Mutating a minibinder against a WXG100 family protein

The target is a WXG100 family type VII secretion target from a Geodermatophilaceae bacterium.

Target sequence: MPSRTQTADSRETDATDFQAFLPDLEQTVERTREVQERLLSSAKSAAEVSLDSYEKAMQSLVDMEHRVAEKTPWGAGLITTHATFLTDMTSLYTNAARELLK

Starting binder sequence: SKKTKKILEKFLSKRKEGIKKLDILIERVEDMADDEDNDEEIKKVLKILLKIFKDTKDATEEEAKIAEKKLKD

The two are predicted to dock like this:
């Protein structure tokens, strides 16, 4: 019987647990990009709803990046630096956008 | 308006600064991903991180382009 997916035997390392997590991370990244693209193309009156969705998507990505950093000490500094940039970028974007919409 | 111009100029400046920082992060991740001594699992994570960082840079560049257009209008 060749390998038959990550059965109960595949849970012995953090690496195996992390592999199960990676599809959720990739899906979160894709969803965030879709929201960003919609925000960039949205009409003025729809912008308030799009900004809320953008903030949620970016926070979800930041949360996922922190979870990745917990599992990958060898890259945690790089990941945390990027997560801080995402938080700052998002805050600047939403503050600017809301000021312009007033 | 003059208030709108100041907001867009600050936004653009911060986006350009961010692109420079993202380039540094991308280079570091690329170097790590090319290291033949790294475990294959680590390389898979690095490839995912690289995609994330490059996507962030692409979005930041598009936002900067939009701000530049609005400043010319």
């Amino acid at each position: 019987m060749p390998s038959r997916t990550q059965t109960a035997d595949s849970r012995e390392t953090d690496a195996t647990d992390f592999q199960a997590f990676l599809p959720d991370l990739e899906q979160t990244v894709e969803r965030t990009r879709e929201v960003q693209e919609r925000l960039l193309s949205s009409a003025k009156s729809a912008a308030e709803v799009s900004l809320d969705s953008y903030e949620k998507a970016m926070q979800s990505l930041v949360d996922m990046e922190h979870r990745v950093a917990e599992k990958t000490p060898w890259g945690a500094g790089l990941i945390t630096t990027h997560a801080t940039f995402l938080t700052d970028m998002t805050s600047l974007y939403t503050n600017a956008a809301r000021e312009l919409l007033k | 308006s003059k208030k709108t111009k100041k907001i867009l100029e600050k936004f653009l400046s911060k986006r350009k600064e961010g692109i420079k920082k993202l380039d540094i992060l991308i280079e570091r991740v690329e170097d790590m991903a090319d290291d033949e001594d790294n475990d294959e699992e680590i390389k898979k994570v690095l490839k995912i991180l690289l995609k994330i960082f490059k996507d962030t840079k692409d979005a930041t560049e598009e936002e900067a382009k939009i701000a530049e257009k609005k400043l010319k209008d």

Every structure and outcome here comes from a computer prediction, and none from a laboratory measurement.

We begin with p.Leu22Phe in the binder's first helix, where the leucine rests against target Phe85. The mutant underperforms badly in silico. The new ring reaches target His82 as well as Phe85, but binder Thr56 loses its own contact with Phe85, so the extra bulk may be crowding a neighbor.

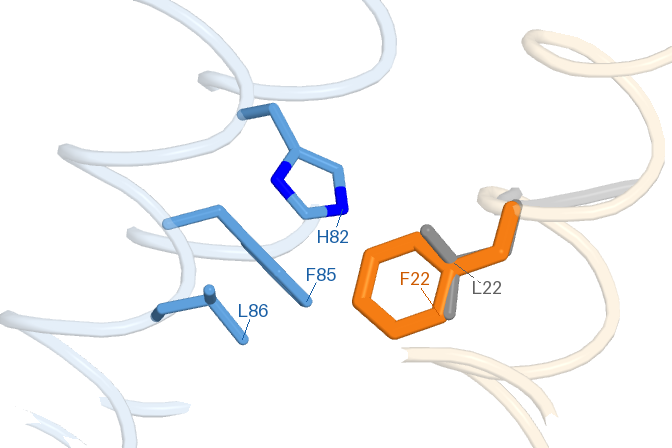
Binder p.Leu22Phe near target His82, Phe85 and Leu86, with the old binder laid onto the new pose, the old side chain gray, the new one orange and target residues blue. The close-ups each come from a single predicted structure, whose polar contacts are dashed; the description keeps to bonds found in a majority of the models.

Now take p.Phe53Ile in the second helix, where the phenylalanine lies against target His82. Predicted affinity falls sharply, and the binder can no longer be placed with confidence. A shorter, branched side chain probably cannot supply the flat surface that the ring offers the histidine.

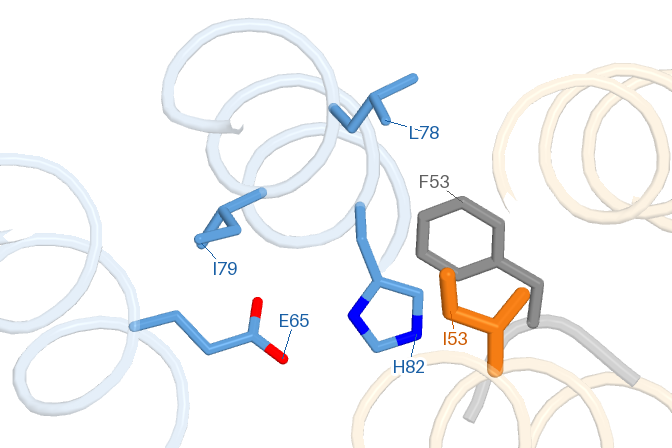
Binder p.Phe53Ile with target Glu65, Leu78, Ile79 and His82.

The mutation p.Ile66Trp replaces a binder isoleucine that touches target Leu40. It is predicted to be harmful. The tryptophan meets target Tyr93 and Leu100 instead, while binder Leu8 gains target Leu100 and binder Asp55 forms a salt bridge with target Arg33. These gains don't explain the result, though giving up Leu40 may matter.

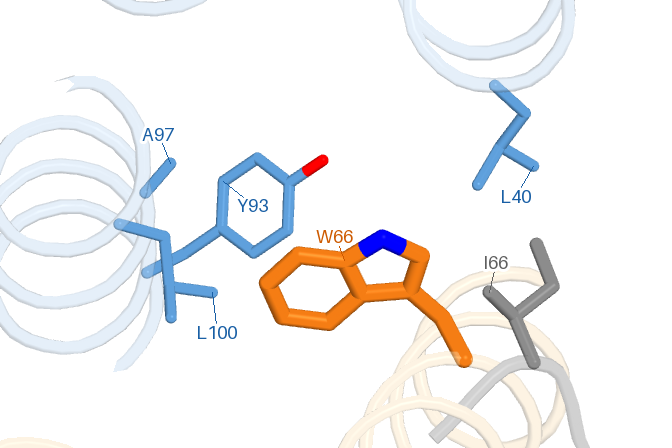
Binder p.Ile66Trp with target Leu40, Tyr93, Ala97 and Leu100.

Next, p.Ile7Phe comes with p.Leu46Ala. Binder Ile7 sits against target Ala96, Glu99 and Leu100, and binder Leu46 against target Trp74. This mutant is predicted to bind more weakly. Ala46 still reaches Trp74, now joined by binder Leu49, but Phe7 finds no lasting partner. Binder Lys3 also loses its salt bridge to Glu99, and binder Thr4 leaves Leu100. Perhaps the ring pries up this end of the helix, although either mutation could be responsible.

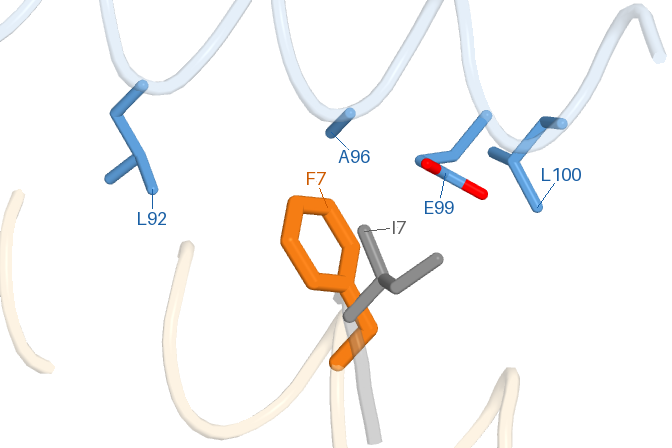
Binder p.Ile7Phe with target Leu92, Ala96, Glu99 and Leu100.

Consider p.Phe53Arg with p.Ala59Val, changing the ring beside target His82 and an alanine that grazes target Arg33 and Gln36. The pair is predicted to destabilize the complex severely, and no reliable binding arrangement emerges. A charge in place of the hydrophobic ring is a plausible cause, but the valine may contribute.

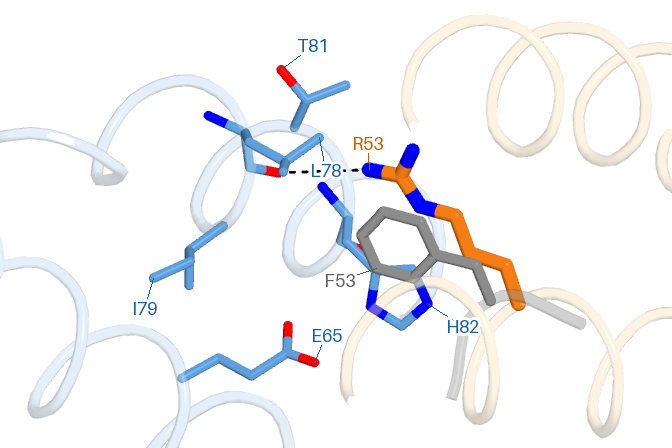
Binder p.Phe53Arg with target Glu65, Leu78, Ile79, Thr81 and His82.

In p.Ile48Pro with p.Leu49Glu, two adjacent binder residues change. Ile48 contacts target Leu25 and Glu26, and Leu49 contacts target Ile79. Predicted affinity drops steeply, leaving the binder's position uncertain. Proline interrupts a helix's backbone hydrogen bonds, and glutamate is costly to bury against a nonpolar surface, so either might be enough.

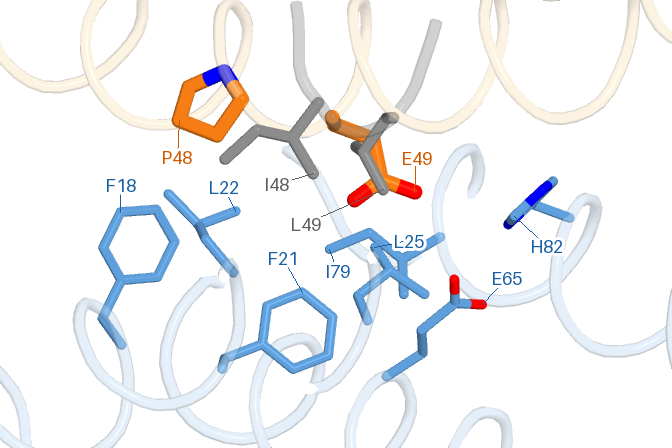
Binder p.Ile48Pro and p.Leu49Glu with target residues including Leu22, Leu25 and Ile79.

Then we have p.Asp55Glu and p.Ala59Glu. Binder Asp55 leans on target Arg33, with a backbone hydrogen bond, while binder Ala59 only brushes Arg33 and target Gln36. The mutant underperforms the parent sequence in silico. Glu59 reaches target Leu40, but Glu55 loses Arg33 and merely skims target Val29. The longer acids may simply fit this surface less well.

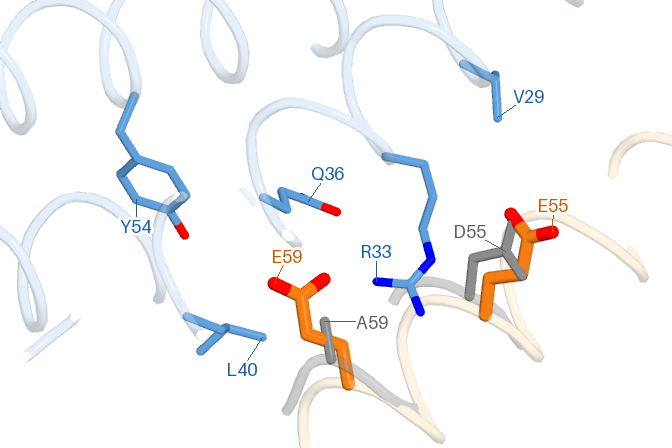
Binder p.Asp55Glu and p.Ala59Glu with target Val29, Arg33, Gln36, Leu40 and Tyr54.

With p.Ile48His and p.Leu49Ile, we return to the binder residues facing target Leu25, Glu26 and Ile79. Binding is predicted to be far weaker, with no trustworthy placement on the target. Histidine adds polarity, and isoleucine moves the branch closer to the backbone. This stretch seems sensitive to chemistry or shape, but we cannot separate the two.

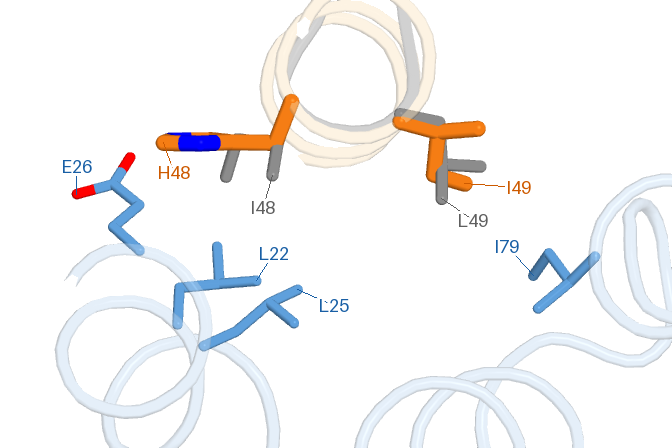
Binder p.Ile48His and p.Leu49Ile, laid onto the earlier design's pose, with target Leu22, Leu25, Glu26 and Ile79.

Now p.Arg15Leu is paired with p.Glu63Lys. Binder Arg15 lies along target Met89 and hydrogen bonds to its backbone, and binder Glu63 touches target Leu40. The mutant is predicted to bind more tightly and becomes the parent sequence. Leu15 hardly meets Met89, while Lys63 settles against target Tyr93. Binder Phe11 gains target Ala96, and binder Val29 and Met32 gain target Leu78, although Met32 leaves target Trp74 and the salt bridge from binder Lys3 disappears. Lysine's long hydrocarbon stem may suit the tyrosine ring, but neither mutation can take the credit alone.

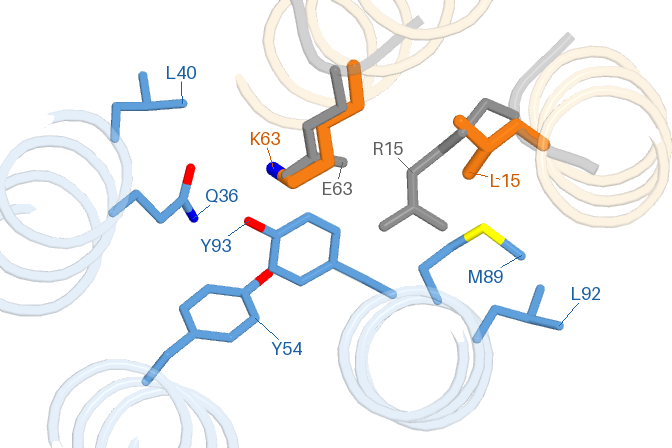
Binder p.Arg15Leu and p.Glu63Lys with target residues including Leu40, Met89 and Tyr93.

From this parent sequence come p.Lys3Phe and p.Val45Tyr. Binder Lys3 now just grazes target Glu99, and binder Val45 nestles against target Phe18 and Trp74. The combination is predicted to be very harmful, and the way the two proteins meet becomes uncertain. A tyrosine may be too large for the space beside those target rings, though Phe3 could share the blame.

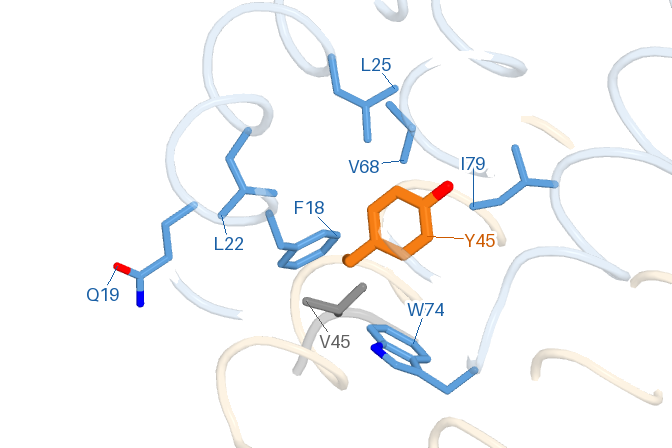
Binder p.Val45Tyr with target residues including Phe18, Leu22, Trp74 and Ile79.

The next mutant combines p.Leu22Phe and p.Phe53Asn, altering binder residues that touch target Phe85 and His82, respectively. It falls far behind the parent sequence in silico and yields no dependable arrangement. Phe22 has already fared poorly alone, and a small polar asparagine probably leaves the ring's space unfilled.

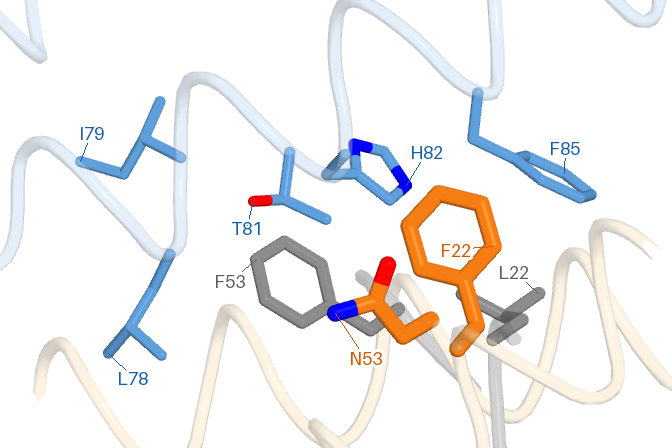
Binder p.Leu22Phe and p.Phe53Asn, laid onto the earlier design's pose, with target residues including His82 and Phe85.

What about p.Phe53Tyr, which adds a hydroxyl to the binder ring beside target His82? Here predicted affinity falls a long way. The tyrosine still touches His82, so being aromatic is evidently not sufficient. Given the other replacements, the site seems to need phenylalanine's particular shape and nonpolar character.

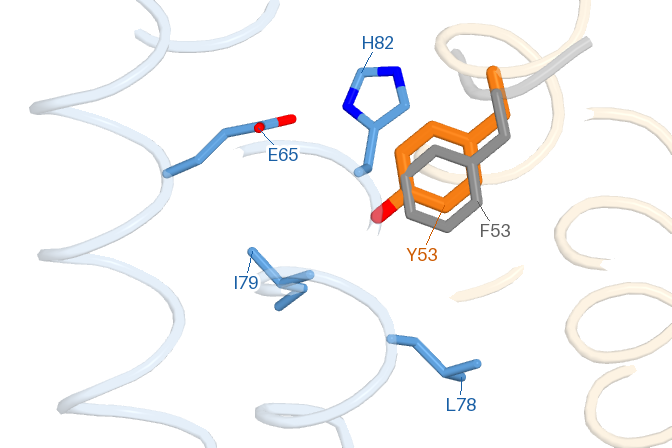
Binder p.Phe53Tyr with target Glu65, Leu78, Ile79 and His82.

We turn to p.Phe11Trp with p.Ile42Gln. Binder Phe11 covers target Leu92, Tyr93 and Ala96, and binder Ile42 touches target Trp74. Together they are predicted to destabilize the complex greatly. Trp11 keeps Leu92 and Tyr93 but loses Ala96, while Gln42 stays on Trp74, where binder Met32 returns. Binder Leu25 and Val29 leave target Leu78, and binder Thr60 leaves target Phe85. Such scattered losses suggest that the whole binder shifts, through either mutation or both.

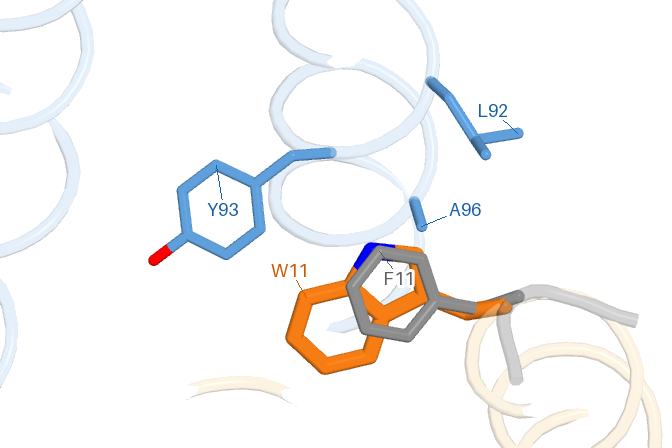
Binder p.Phe11Trp with target Leu92, Tyr93 and Ala96.

The mutation p.Ile19Leu changes a binder residue in only glancing contact with target Phe85. This mutant outperforms the parent sequence in silico and takes its place. The leucine is just as peripheral, so contacts don't explain the gain. Leucine generally favors helices more than isoleucine does, which might steady the binder itself.

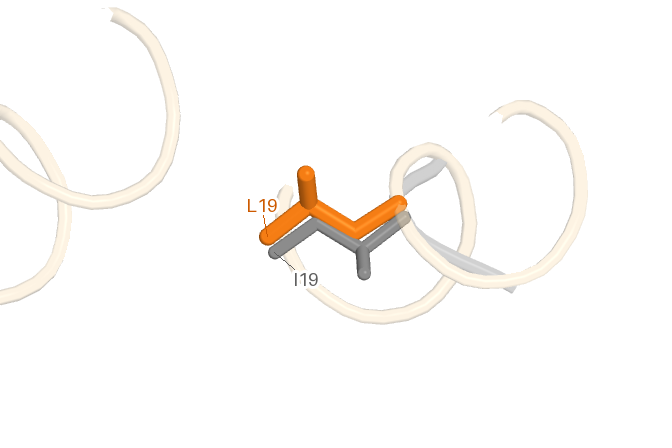
Binder p.Ile19Leu, with no target residue close enough to be drawn.

Next are p.Leu19Gln, at that same binder position on the fringe of target Phe85, and p.Ile42Leu, beside target Trp74. The mutant is predicted to bind more weakly. Both positions keep their contacts, while binder Val45 gains target Gln19 and binder Phe53 gains target Leu78. The interface offers no clear cause, though position 19 may need a nonpolar side chain for the binder's own fold.

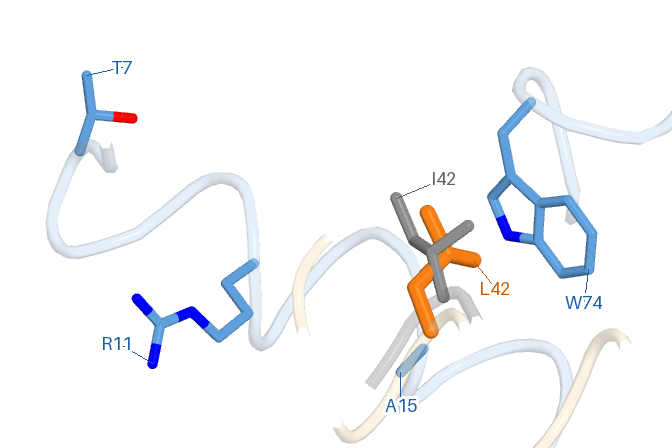
Binder p.Ile42Leu with target Thr7, Arg11, Ala15 and Trp74.

Now take p.Glu41Gln with p.Leu46Phe. Binder Glu41 hydrogen bonds to target Gln19, and binder Leu46 rests on target Trp74. Predicted affinity falls. Gln41 trades the hydrogen bond for contact with target Ala15, and Phe46 spreads over Trp74 and target Gly75. Binder Ile52 gains target Val29, but binder Met32 loses target Leu78. The missing bond or the bulkier ring could account for the decline.

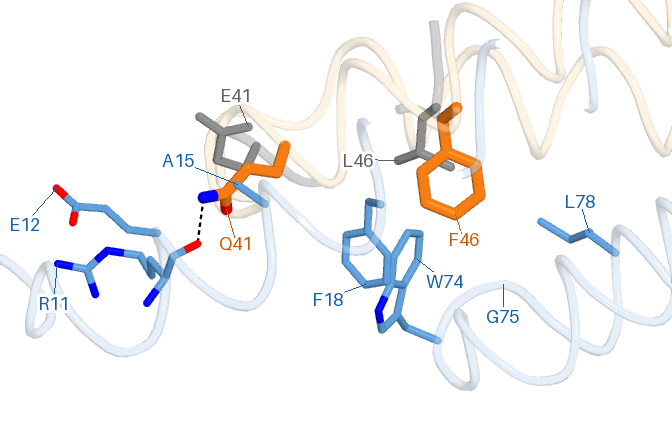
Binder p.Glu41Gln and p.Leu46Phe with target residues including Ala15, Trp74, Gly75 and Leu78.

In p.Thr56Asp, we replace a binder threonine that hydrogen bonds to target His82 and lies against both it and target Phe85. The mutation is predicted to be harmful. Aspartate keeps all of those interactions, so the likely cost is shedding water from a charged group in a sheltered, aromatic setting.

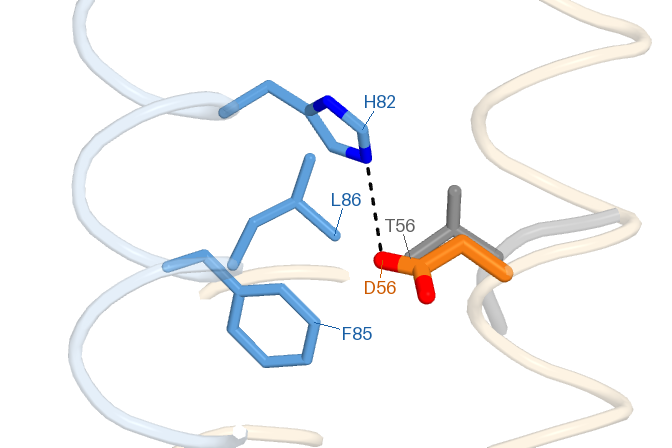
Binder p.Thr56Asp with target His82, Phe85 and Leu86.

Then comes p.Ala59Ile, at a binder alanine that skims target Gln36. The mutant underperforms in silico. Isoleucine makes no better contact with Gln36, although binder Lys63 gains a hydrogen bond to target Tyr54. Valine and glutamate here also appear in losing mutants, with other mutations alongside, so a small residue seems to fit best.

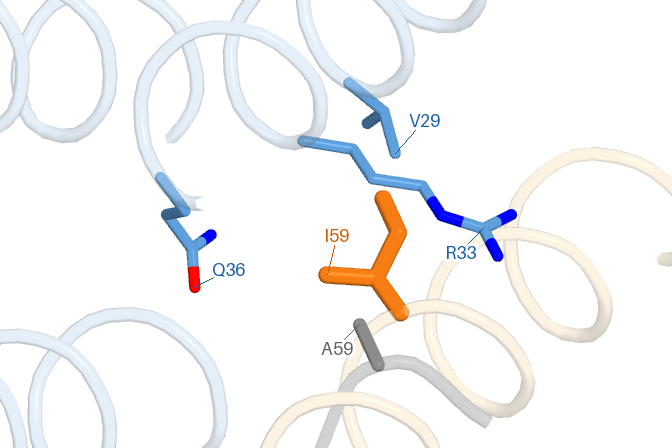
Binder p.Ala59Ile with target Val29, Arg33 and Gln36.

Consider p.Ile7Val with p.Val45Gly. Binder Ile7 touches target Ala96, Glu99 and Leu100, and binder Val45 touches target Phe18 and Trp74. The pair is predicted to stabilize the complex, and both mutations are kept. Val7 retains the same partners, whereas Gly45 scarcely reaches either ring. Binder Leu49 gains Trp74, and binder Phe53 gains target Leu78. Removing bulk may let the second helix sit closer, though the two mutations are not tested separately.

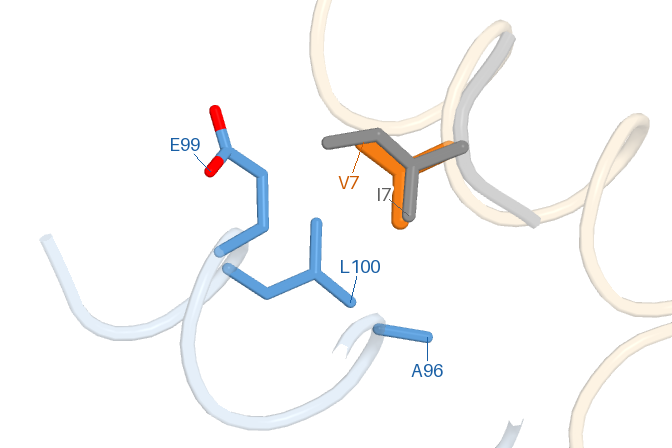
Binder p.Ile7Val with target Ala96, Glu99 and Leu100.

That mutant is the best design overall, carrying p.Ile7Val, p.Arg15Leu, p.Ile19Leu, p.Val45Gly and p.Glu63Lys. It far outperforms the starting binder in silico, and its interface is predicted with confidence.

Final binder sequence: SKKTKKVLEKFLSKLKEGLKKLDILIERVEDMADDEDNDEEIKKGLKILLKIFKDTKDATEEKAKIAEKKLKD

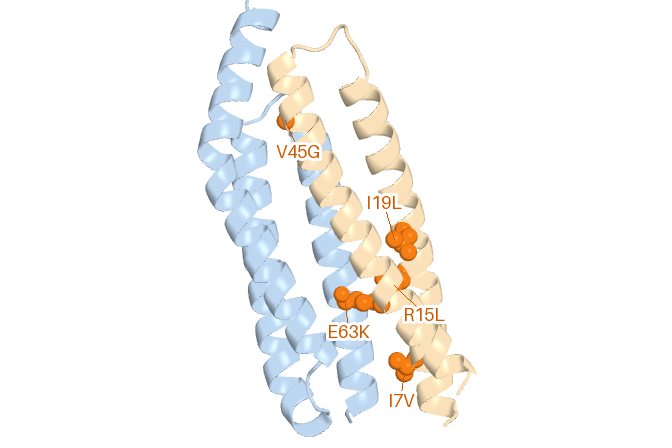
The whole final complex, with the target pale blue, the binder pale orange and side chains that differ from the start as orange spheres.

So what does this target want? The predictions favor two helices presenting a closely fitted, largely hydrophobic face. At its center, they favor binder Phe53 against target Leu78 and His82, binder Leu22 against target Phe85, and an uncharged binder Thr56 hydrogen bonding to His82. Binder Leu25, Val29 and Met32 add nonpolar cover over Leu78.

At one end, the favored design has aliphatic side chains at binder positions 42, 46, 48, 49 and 52, covering target Phe18, Leu22, Leu25, Val29, Trp74 and Ile79, with glycine leaving room at 45. At the other, binder Val7 and Phe11 cover the target patch from Leu92 to Leu100, while binder Lys63 lies on target Met89 and Tyr93 and hydrogen bonds to target Gln36. Leucine is preferred at binder position 19, and alanine at 59.

The predictions argue against replacing Phe53, even with tyrosine, against large rings at binder positions 22 and 66, and against an acid at 56. Less directly, since the evidence comes from paired mutations, they discourage extra bulk at 7, 11, 45 and 46, and proline or polar residues at 48 and 49. Throughout, they favor a good fit over a bigger side chain.